Interface mutations in a minibinder designed against an endonuclease

A glycine on one helix of the target endonuclease leaves an opening among the threonine, leucine and isoleucine side chains around it. This helix and the loop preceding it form most of the site for a 78-residue minibinder of four helices. All structures and all effects on binding described here are computed predictions, not measurements.

Target sequence: MTTPTLLEWQRKHGITAEALADLVAMVGLDVPRSTKDTPEARVQDEARLLASKMGWRLFRNNVGVLKDERGVPVRYGIANDSPAMNKRIKSSDLIGIRPVVITPDMVGSTIGQFVAREVKKAGWKYKGTEHEQAQLAFGTLIIGLGGDFKFWSGEGEL

Starting binder sequence: MTQNQRLMQWRADNGLTMEEFNQVMIDLGEAQEEVLEKAEDSSTAEEDEEATIKIIMEKHGLSHDTVKYLIEILQGKV

This is the structural model for those sequences.
């Protein structure tokens, strides 16, 4: 199932009609998404909703290893480049960004800026494919939250 | 000029505070996502971009050319 209906999503998760109506009115949601129905998944969903209401954005960070169609392991998720790295550092289930307004008492201190680079092959230019539009939408949101995004193809400053 | 320098010049040229600029960017990213999600299989990149521009024009009272240029900065075309 690639895109469940809103009714199917409601039924699967036991969402009351009142709660669904509130969600639909609040965000204009038209396309339901598939989610796992576990206690942990429900807590993660709640955290992401709360974050969105506070003007943050939290993203799922699924970490693991799968084999591609050739049987070759493909590691995915933050801080999971190798088994050795994954033993030393465990990235969090939810990773995200929130805007920080700089106040006078913060001048001279250091905060971390969220950085995203969409890496492309040399000579690439934006064509507006669906894939590229989705990448641009993400990057645009990151910039709006105070982060730093660009497409990068190996030339110029990172 | 770097992309960030172009974005800050765009902000200044349009008389926006950083807070107002950040809100334009957030709304733009959300509009891009919404347009893509609702796009029919036959929609073109130009149609998707135009729909996005109109949303931002309406929400923020910016001209078509102003929003178009912002998008071009983000696409790396300037």
């Amino acid at each position: 199932m690639t895109t469940p209906t809103l009714l199917e999503w409601q039924r699967k998760h036991g969402i009351t009609a009142e709660a669904l109506a509130d969600l639909v009115a609040m965000v204009g949601l038209d396309v339901p998404r598939s989610t796992k129905d576990t206690p942990e998944a429900r807590v993660q969903d709640e955290a992401r909703l709360l974050a969105s209401k506070m003007g943050w954005r939290l993203f799922r960070n699924n970490v693991g290893v799968l084999k591609d169609e050739r049987g070759v392991p493909v590691r995915y998720g933050i801080a999971n480049d190798s088994p050795a790295m994954n033993k030393r550092i465990k990235s969090s289930d939810l990773i995200g960004i929130r805007p920080v307004v700089i106040t006078p008492d913060m001048v001279g201190s250091t905060i971390g800026q969220f950085v995203a680079r969409e890496v492309k092959k040399a000579g690439w230019k934006y064509k507006g494919t669906e894939h590229e539009q989705a990448q641009l939408a993400f990057g645009t949101l990151i910039i709006g939250l105070g982060g730093d995004f660009k497409f990068w193809s190996g030339e110029g400053e990172l | 000029m770097t992309q960030n320098q172009r974005l800050m010049q765009w902000r200044a040229d349009n008389g926006l505070t950083m807070e107002e600029f950040n809100q334009v960017m957030i709304d733009l990213g959300e509009a891009q996502e919404e347009v893509l999600e609702k796009a029919e299989d036959s929609s073109t990149a130009e149609e998707d971009e135009e729909a996005t521009i109109k949303i931002i024009m309406e929400k923020h009272g910016l001209s078509h050319d102003t929003v178009k240029y912002l998008i071009e900065i983000l696409q790396g075309k300037v």

The glycine is target G144. In the starting model, binder helix 2 runs along the target helix, with N22, M25 and I26 around G144 and L36 near target E130 at the other end. Binder helix 1 reaches target I143 and F149, while helices 3 and 4 approach the target loop containing Y126 and G128. Mutations always refer to the binder. Each candidate is built from and compared with the reference, the best design so far, which is initially the starting sequence.

1. The modeled complex suggests that G29A, Q32R and T66A together loosen binding. In the reference, Q32 of helix 2 lies against target L136 and A137 and hydrogen-bonds to T140. Binder G29 skims the same helix, and T66 of helix 4 has no stable contact. The candidate cannot be placed reliably, so crowding at positions 29 and 32 is only a possible explanation.

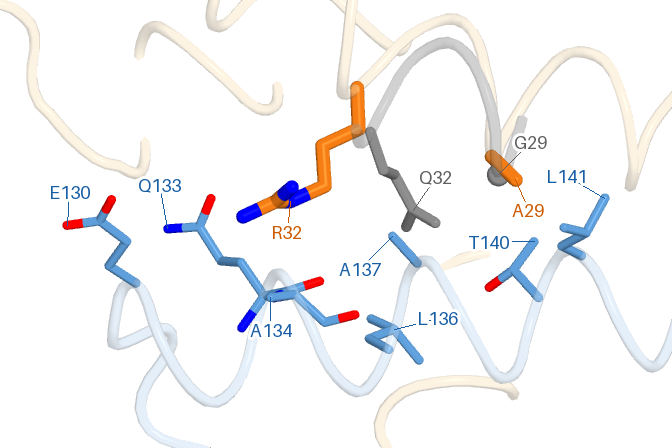
Q32R and G29A near target L136, A137, T140 and L141, with old side chains in gray, new ones in orange and target residues in blue. Here and below, any dashes link polar atoms that lie close in one sampled model; the description keeps to bonds found in a majority of the models.

2. The M25G/L28F candidate is predicted to be a much weaker binder than the reference. Both original helix 2 residues rest on target T140, and M25 also covers target I143 and G144. No dependable pose emerges. Glycine removes a nonpolar side chain and tends to destabilize helices, but its effect cannot be separated from that of the bulkier phenylalanine.

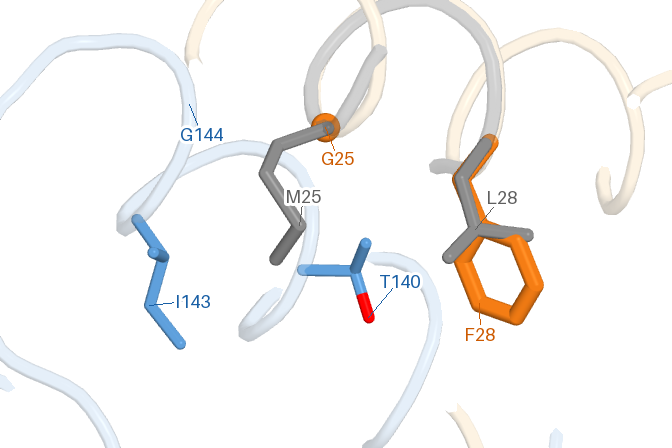
M25G and L28F, superimposed on the reference pose, beside target T140, I143 and G144.

3. Our model suggests that Q3W severely hinders recognition of the target. In the reference, Q3 of helix 1 hydrogen-bonds to the backbone of target F149, a strand residue. With tryptophan, the binder's placement becomes uncertain. The large ring probably cannot reproduce the bond made by the slender glutamine.

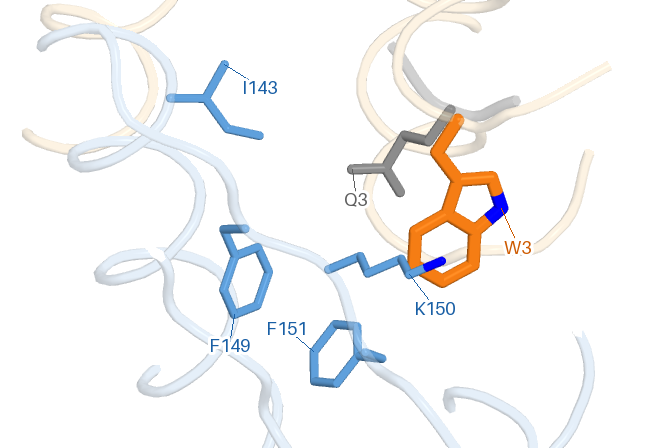
Q3W beside target I143, F149, K150 and F151.

4. Taken together, M25L, L36F and L74Q appear to strongly disfavor predicted binding. In the reference, M25 covers the patch around target G144, L36 meets target E130, Q133 and A134, and L74 of helix 4 touches target T140. The candidate has no trustworthy pose, and the loss cannot be assigned to any one mutation.

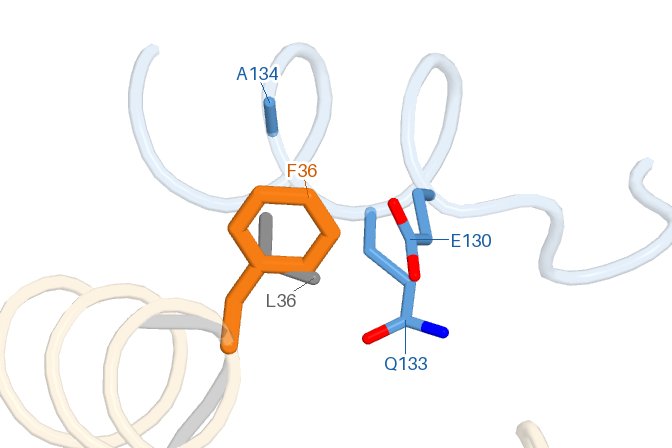
L36F, superimposed on the reference pose, beside target E130, Q133 and A134.

5. The modeled complex suggests that Q32L tightens binding, and this candidate becomes the reference. Leucine keeps the contacts with target L136 and A137 but gives up the hydrogen bond to T140, and binder L74 also eases away from that threonine. A hydrocarbon side chain evidently suits this nonpolar patch well enough to outweigh those losses.

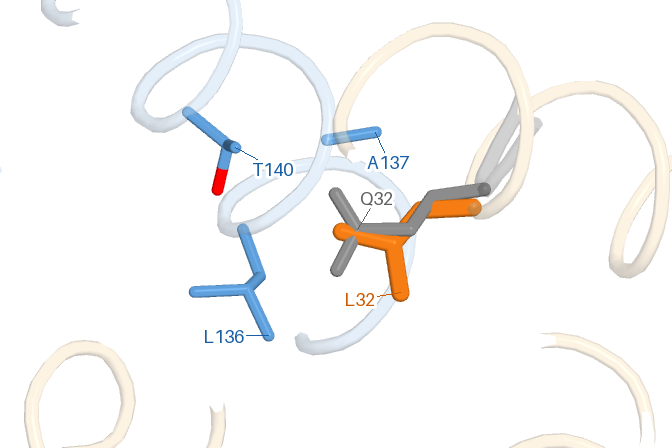
Q32L beside target L136, A137 and T140.

6. The M25L/E33G/D48R candidate is the stronger predicted binder and becomes the reference. L25 reaches target T140 as well as I143 and G144. On helix 3, R48 retains the aspartate's hydrogen bond and packing with target Q133 and adds a bond to the G128 backbone. Position 33 only grazes target A137, before and after, while binder L32 gains packing and a backbone hydrogen bond with target Q133. Arginine's reach plausibly contributes, although the mutations are not separated here.

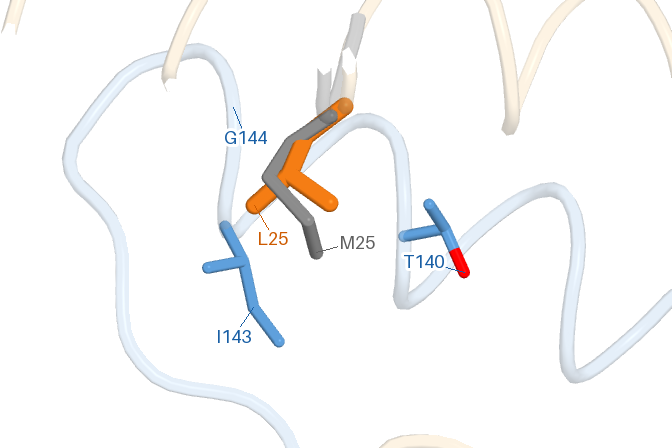
M25L beside target T140, I143 and G144.

7. Our model suggests that L25I with L74Y greatly hinders recognition. Reference L25 fits against target T140, I143 and G144, whereas L74 only brushes target L136, T140, I143 and F151. The candidate's pose is unresolved. Either isoleucine's branching near the backbone or tyrosine's bulk could disturb the fit.

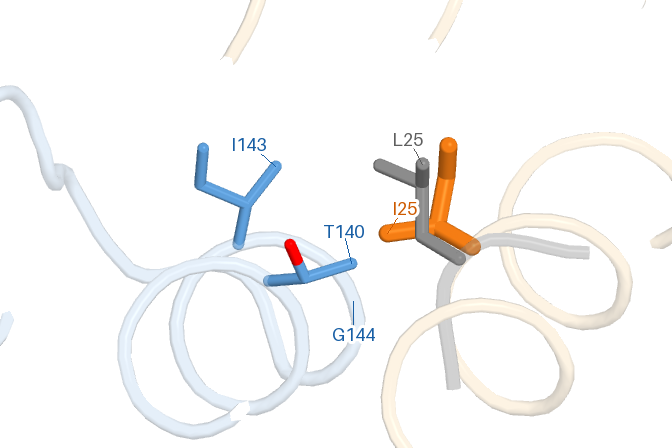
L25I beside target T140, I143 and G144.

8. Taken on its own, R48N appears to disfavor binding in the model. Asparagine still hydrogen-bonds to target Q133 but loses the packing against it and the bond to G128, presumably because it is too short. Binder L32 also loses its hold on target Q133. New contacts from binder L74 to target T140 and binder Q75 to target L136 do not compensate.

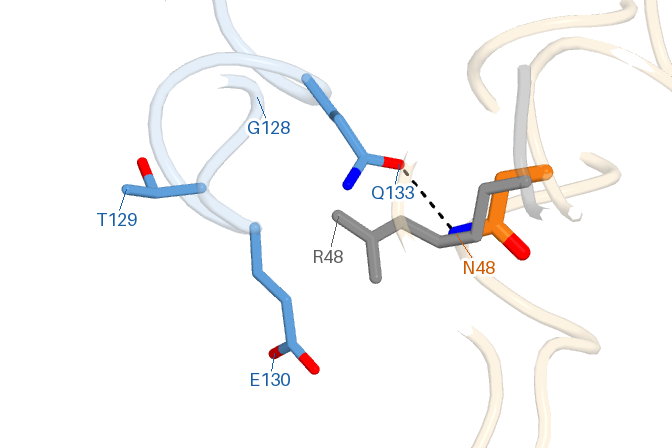
R48N beside target G128, T129, E130 and Q133.

9. The modeled complex suggests that L28F, V35A and K77H loosen binding substantially. F28 still meets target T140, and A35 on helix 2 loses valine's marginal contact with target Q133. In the binder's terminal loop, H77 stays against target Y126 and adds a hydrogen bond to its backbone. Binder L32 loses its backbone bond to target Q133. These modest changes do not readily explain so large a decline.

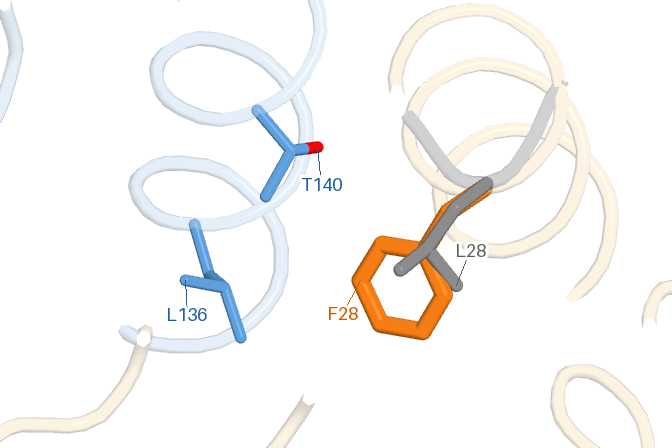
L28F beside target L136 and T140.

10. The I71L/K77N candidate is predicted to be the stronger binder and is carried forward as the reference. On helix 4, L71 just reaches target L136, where isoleucine has no lasting contact. N77 trades lysine's packing against target Y126 for glancing contact with K125 and Y126. The contacts offer no clear reason for the gain.

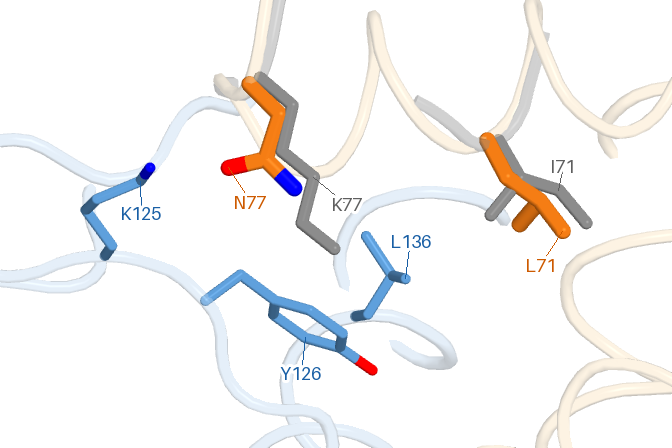
K77N and I71L beside target K125, Y126 and L136.

11. Our model suggests that L32Q with R48K strongly hinders recognition. Q32 recovers its hydrogen bond to target T140 but loses Q133. K48 forms a salt bridge with target E130, which the reference arginine lies against, but forfeits the bonds to target G128 and Q133. Binder A45 exchanges contact with target G128 for a backbone bond to Q133. The new polar interactions seem a poor substitute, consistent with candidates 5 and 8.

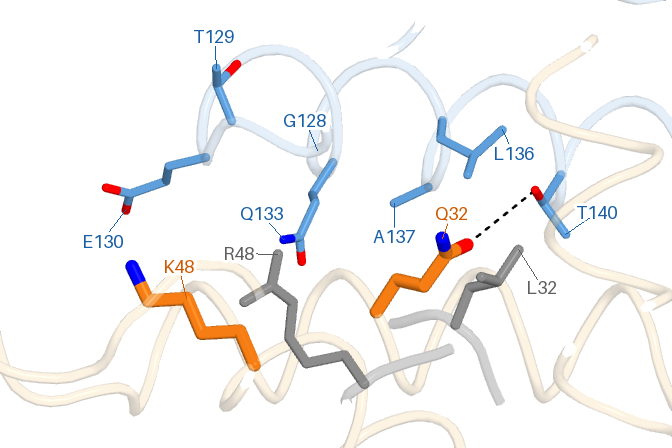
L32Q and R48K beside target G128, E130, Q133, L136, A137 and T140.

12. Taken on its own in the current reference, R48N again appears to disfavor predicted binding. The hydrogen bond to target Q133 survives, but the bond to G128 and the packing against E130 and Q133 disappear. Binder L32 keeps its contacts this time, which suggests that arginine's own interactions matter.

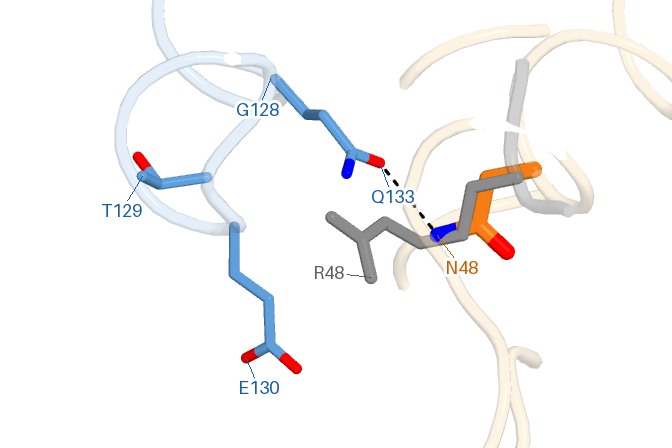
R48N with target G128, T129, E130 and Q133.

13. The modeled complex suggests that L25M with N77E leaves binding essentially unchanged, so the reference stands. Methionine covers target T140, I143 and G144 as leucine does, and E77, like asparagine, is only at the fringe of target Y126. Unless opposing effects cancel, either nonpolar residue serves at position 25.

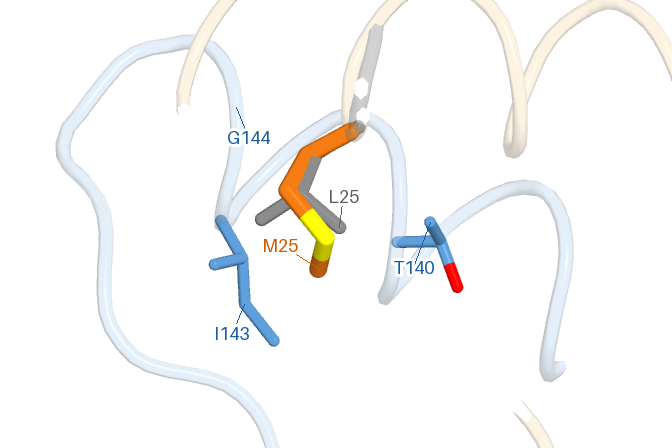
L25M beside target T140, I143 and G144.

14. The L32M/E49Q candidate is predicted to bind about as well as the reference and is not retained. Methionine preserves leucine's interactions with target Q133, L136 and A137 and extends to T140. Position 49 on helix 3 has no persistent contact in either form. Position 32 thus seems to accept another nonpolar side chain of similar size.

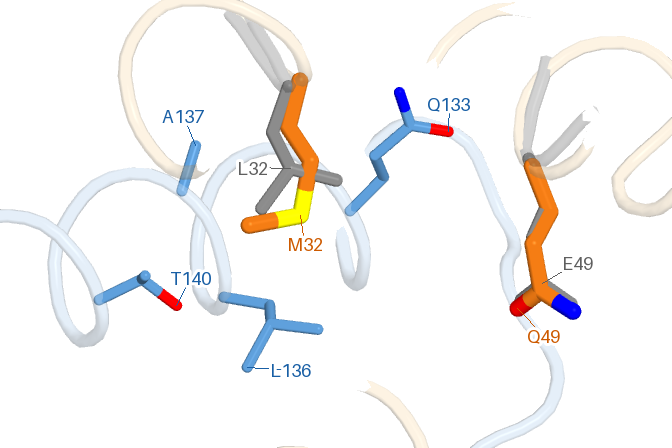
L32M and E49Q, shown with target Q133, L136, A137 and T140.

15. Our model suggests that L7G, L25Q and L36Q severely hinder recognition. G7 on helix 1 loses leucine's contact with target I143, and Q25 only skirts the patch around target G144. Q36 stays against target E130 and Q133 and bonds to the E130 backbone, but loses A134. Binder R48 also loses contact with target E130. Reduced nonpolar packing is the likely cause, though each mutation's share is unknown.

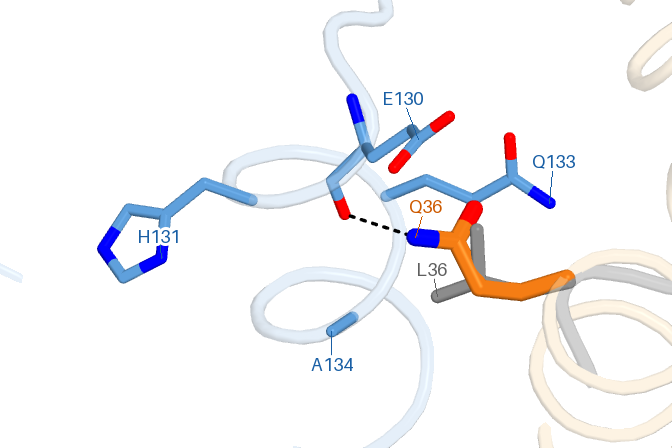
L36Q beside target E130, H131, Q133 and A134.

16. Taken together, E30Q, L36M and Q75I appear to strongly disfavor binding in the model. Neutral Q30 on helix 2 loses the salt bridge to target R57, M36 keeps target E130 and Q133 but loses A134, and binder R48 no longer lies against target E130. On helix 4, I75 keeps target Y126 and adds L136. The lost charge pair and packing may outweigh that addition.

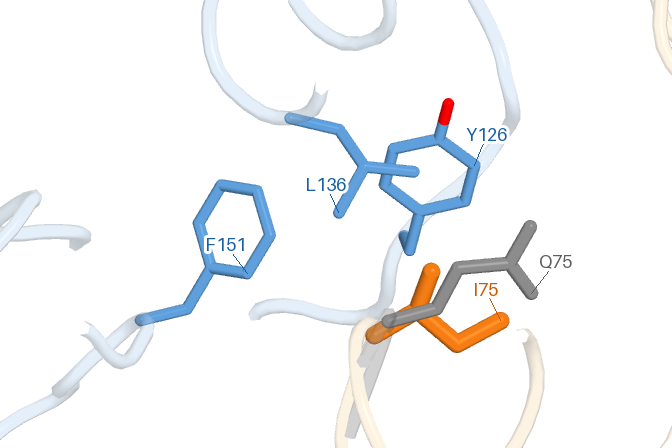
Q75I beside target Y126, L136 and F151.

The best design overall is candidate 10, which carries M25L, Q32L, E33G, D48R, I71L and K77N. It is predicted to bind far better than the starting design, and its interface is modeled with confidence.

Final binder sequence: MTQNQRLMQWRADNGLTMEEFNQVLIDLGEALGEVLEKAEDSSTAEEREEATIKIIMEKHGLSHDTVKYLLEILQGNV

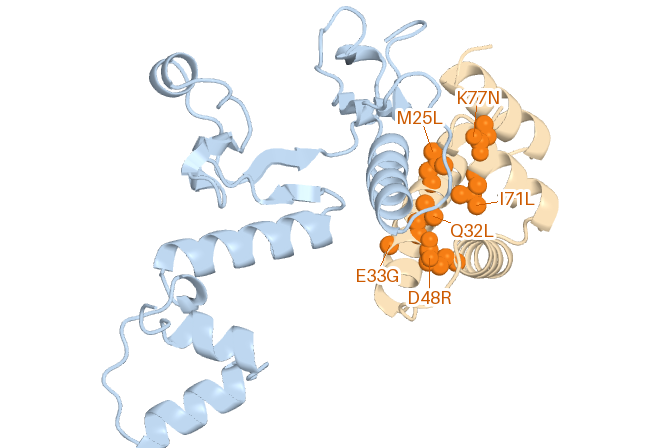
The whole final complex, with the target in pale blue, the binder in pale orange and side chains that differ from the start as orange spheres.

The predictions favor a binder helix that lays medium-sized nonpolar side chains along the target helix. Leucine, or apparently methionine, suits position 25 over target T140, I143 and G144, and position 32 over target L136 and A137, where leucine outperforms a hydrogen-bonding glutamine. Binder I26, L28 and L36 complete this face, with L7 alongside. At position 48 the predictions favor arginine, which is long enough to engage both target Q133 and the G128 backbone. They also favor keeping binder Q3 against the backbone of target F149 and, less certainly, an acidic residue at position 30 opposite target R57.

The clearest substitutions to avoid are tryptophan at position 3 and asparagine at 48. Aromatic residues at 28, 36 or 74, glycine at 7 or 25, isoleucine at 25, arginine at 32, lysine at 48 and glutamine at 25 or 36 are also suspect, although each fares poorly only in combination with other mutations. In these models, an added hydrogen bond or salt bridge does not ensure a gain, particularly when existing packing is lost along with it.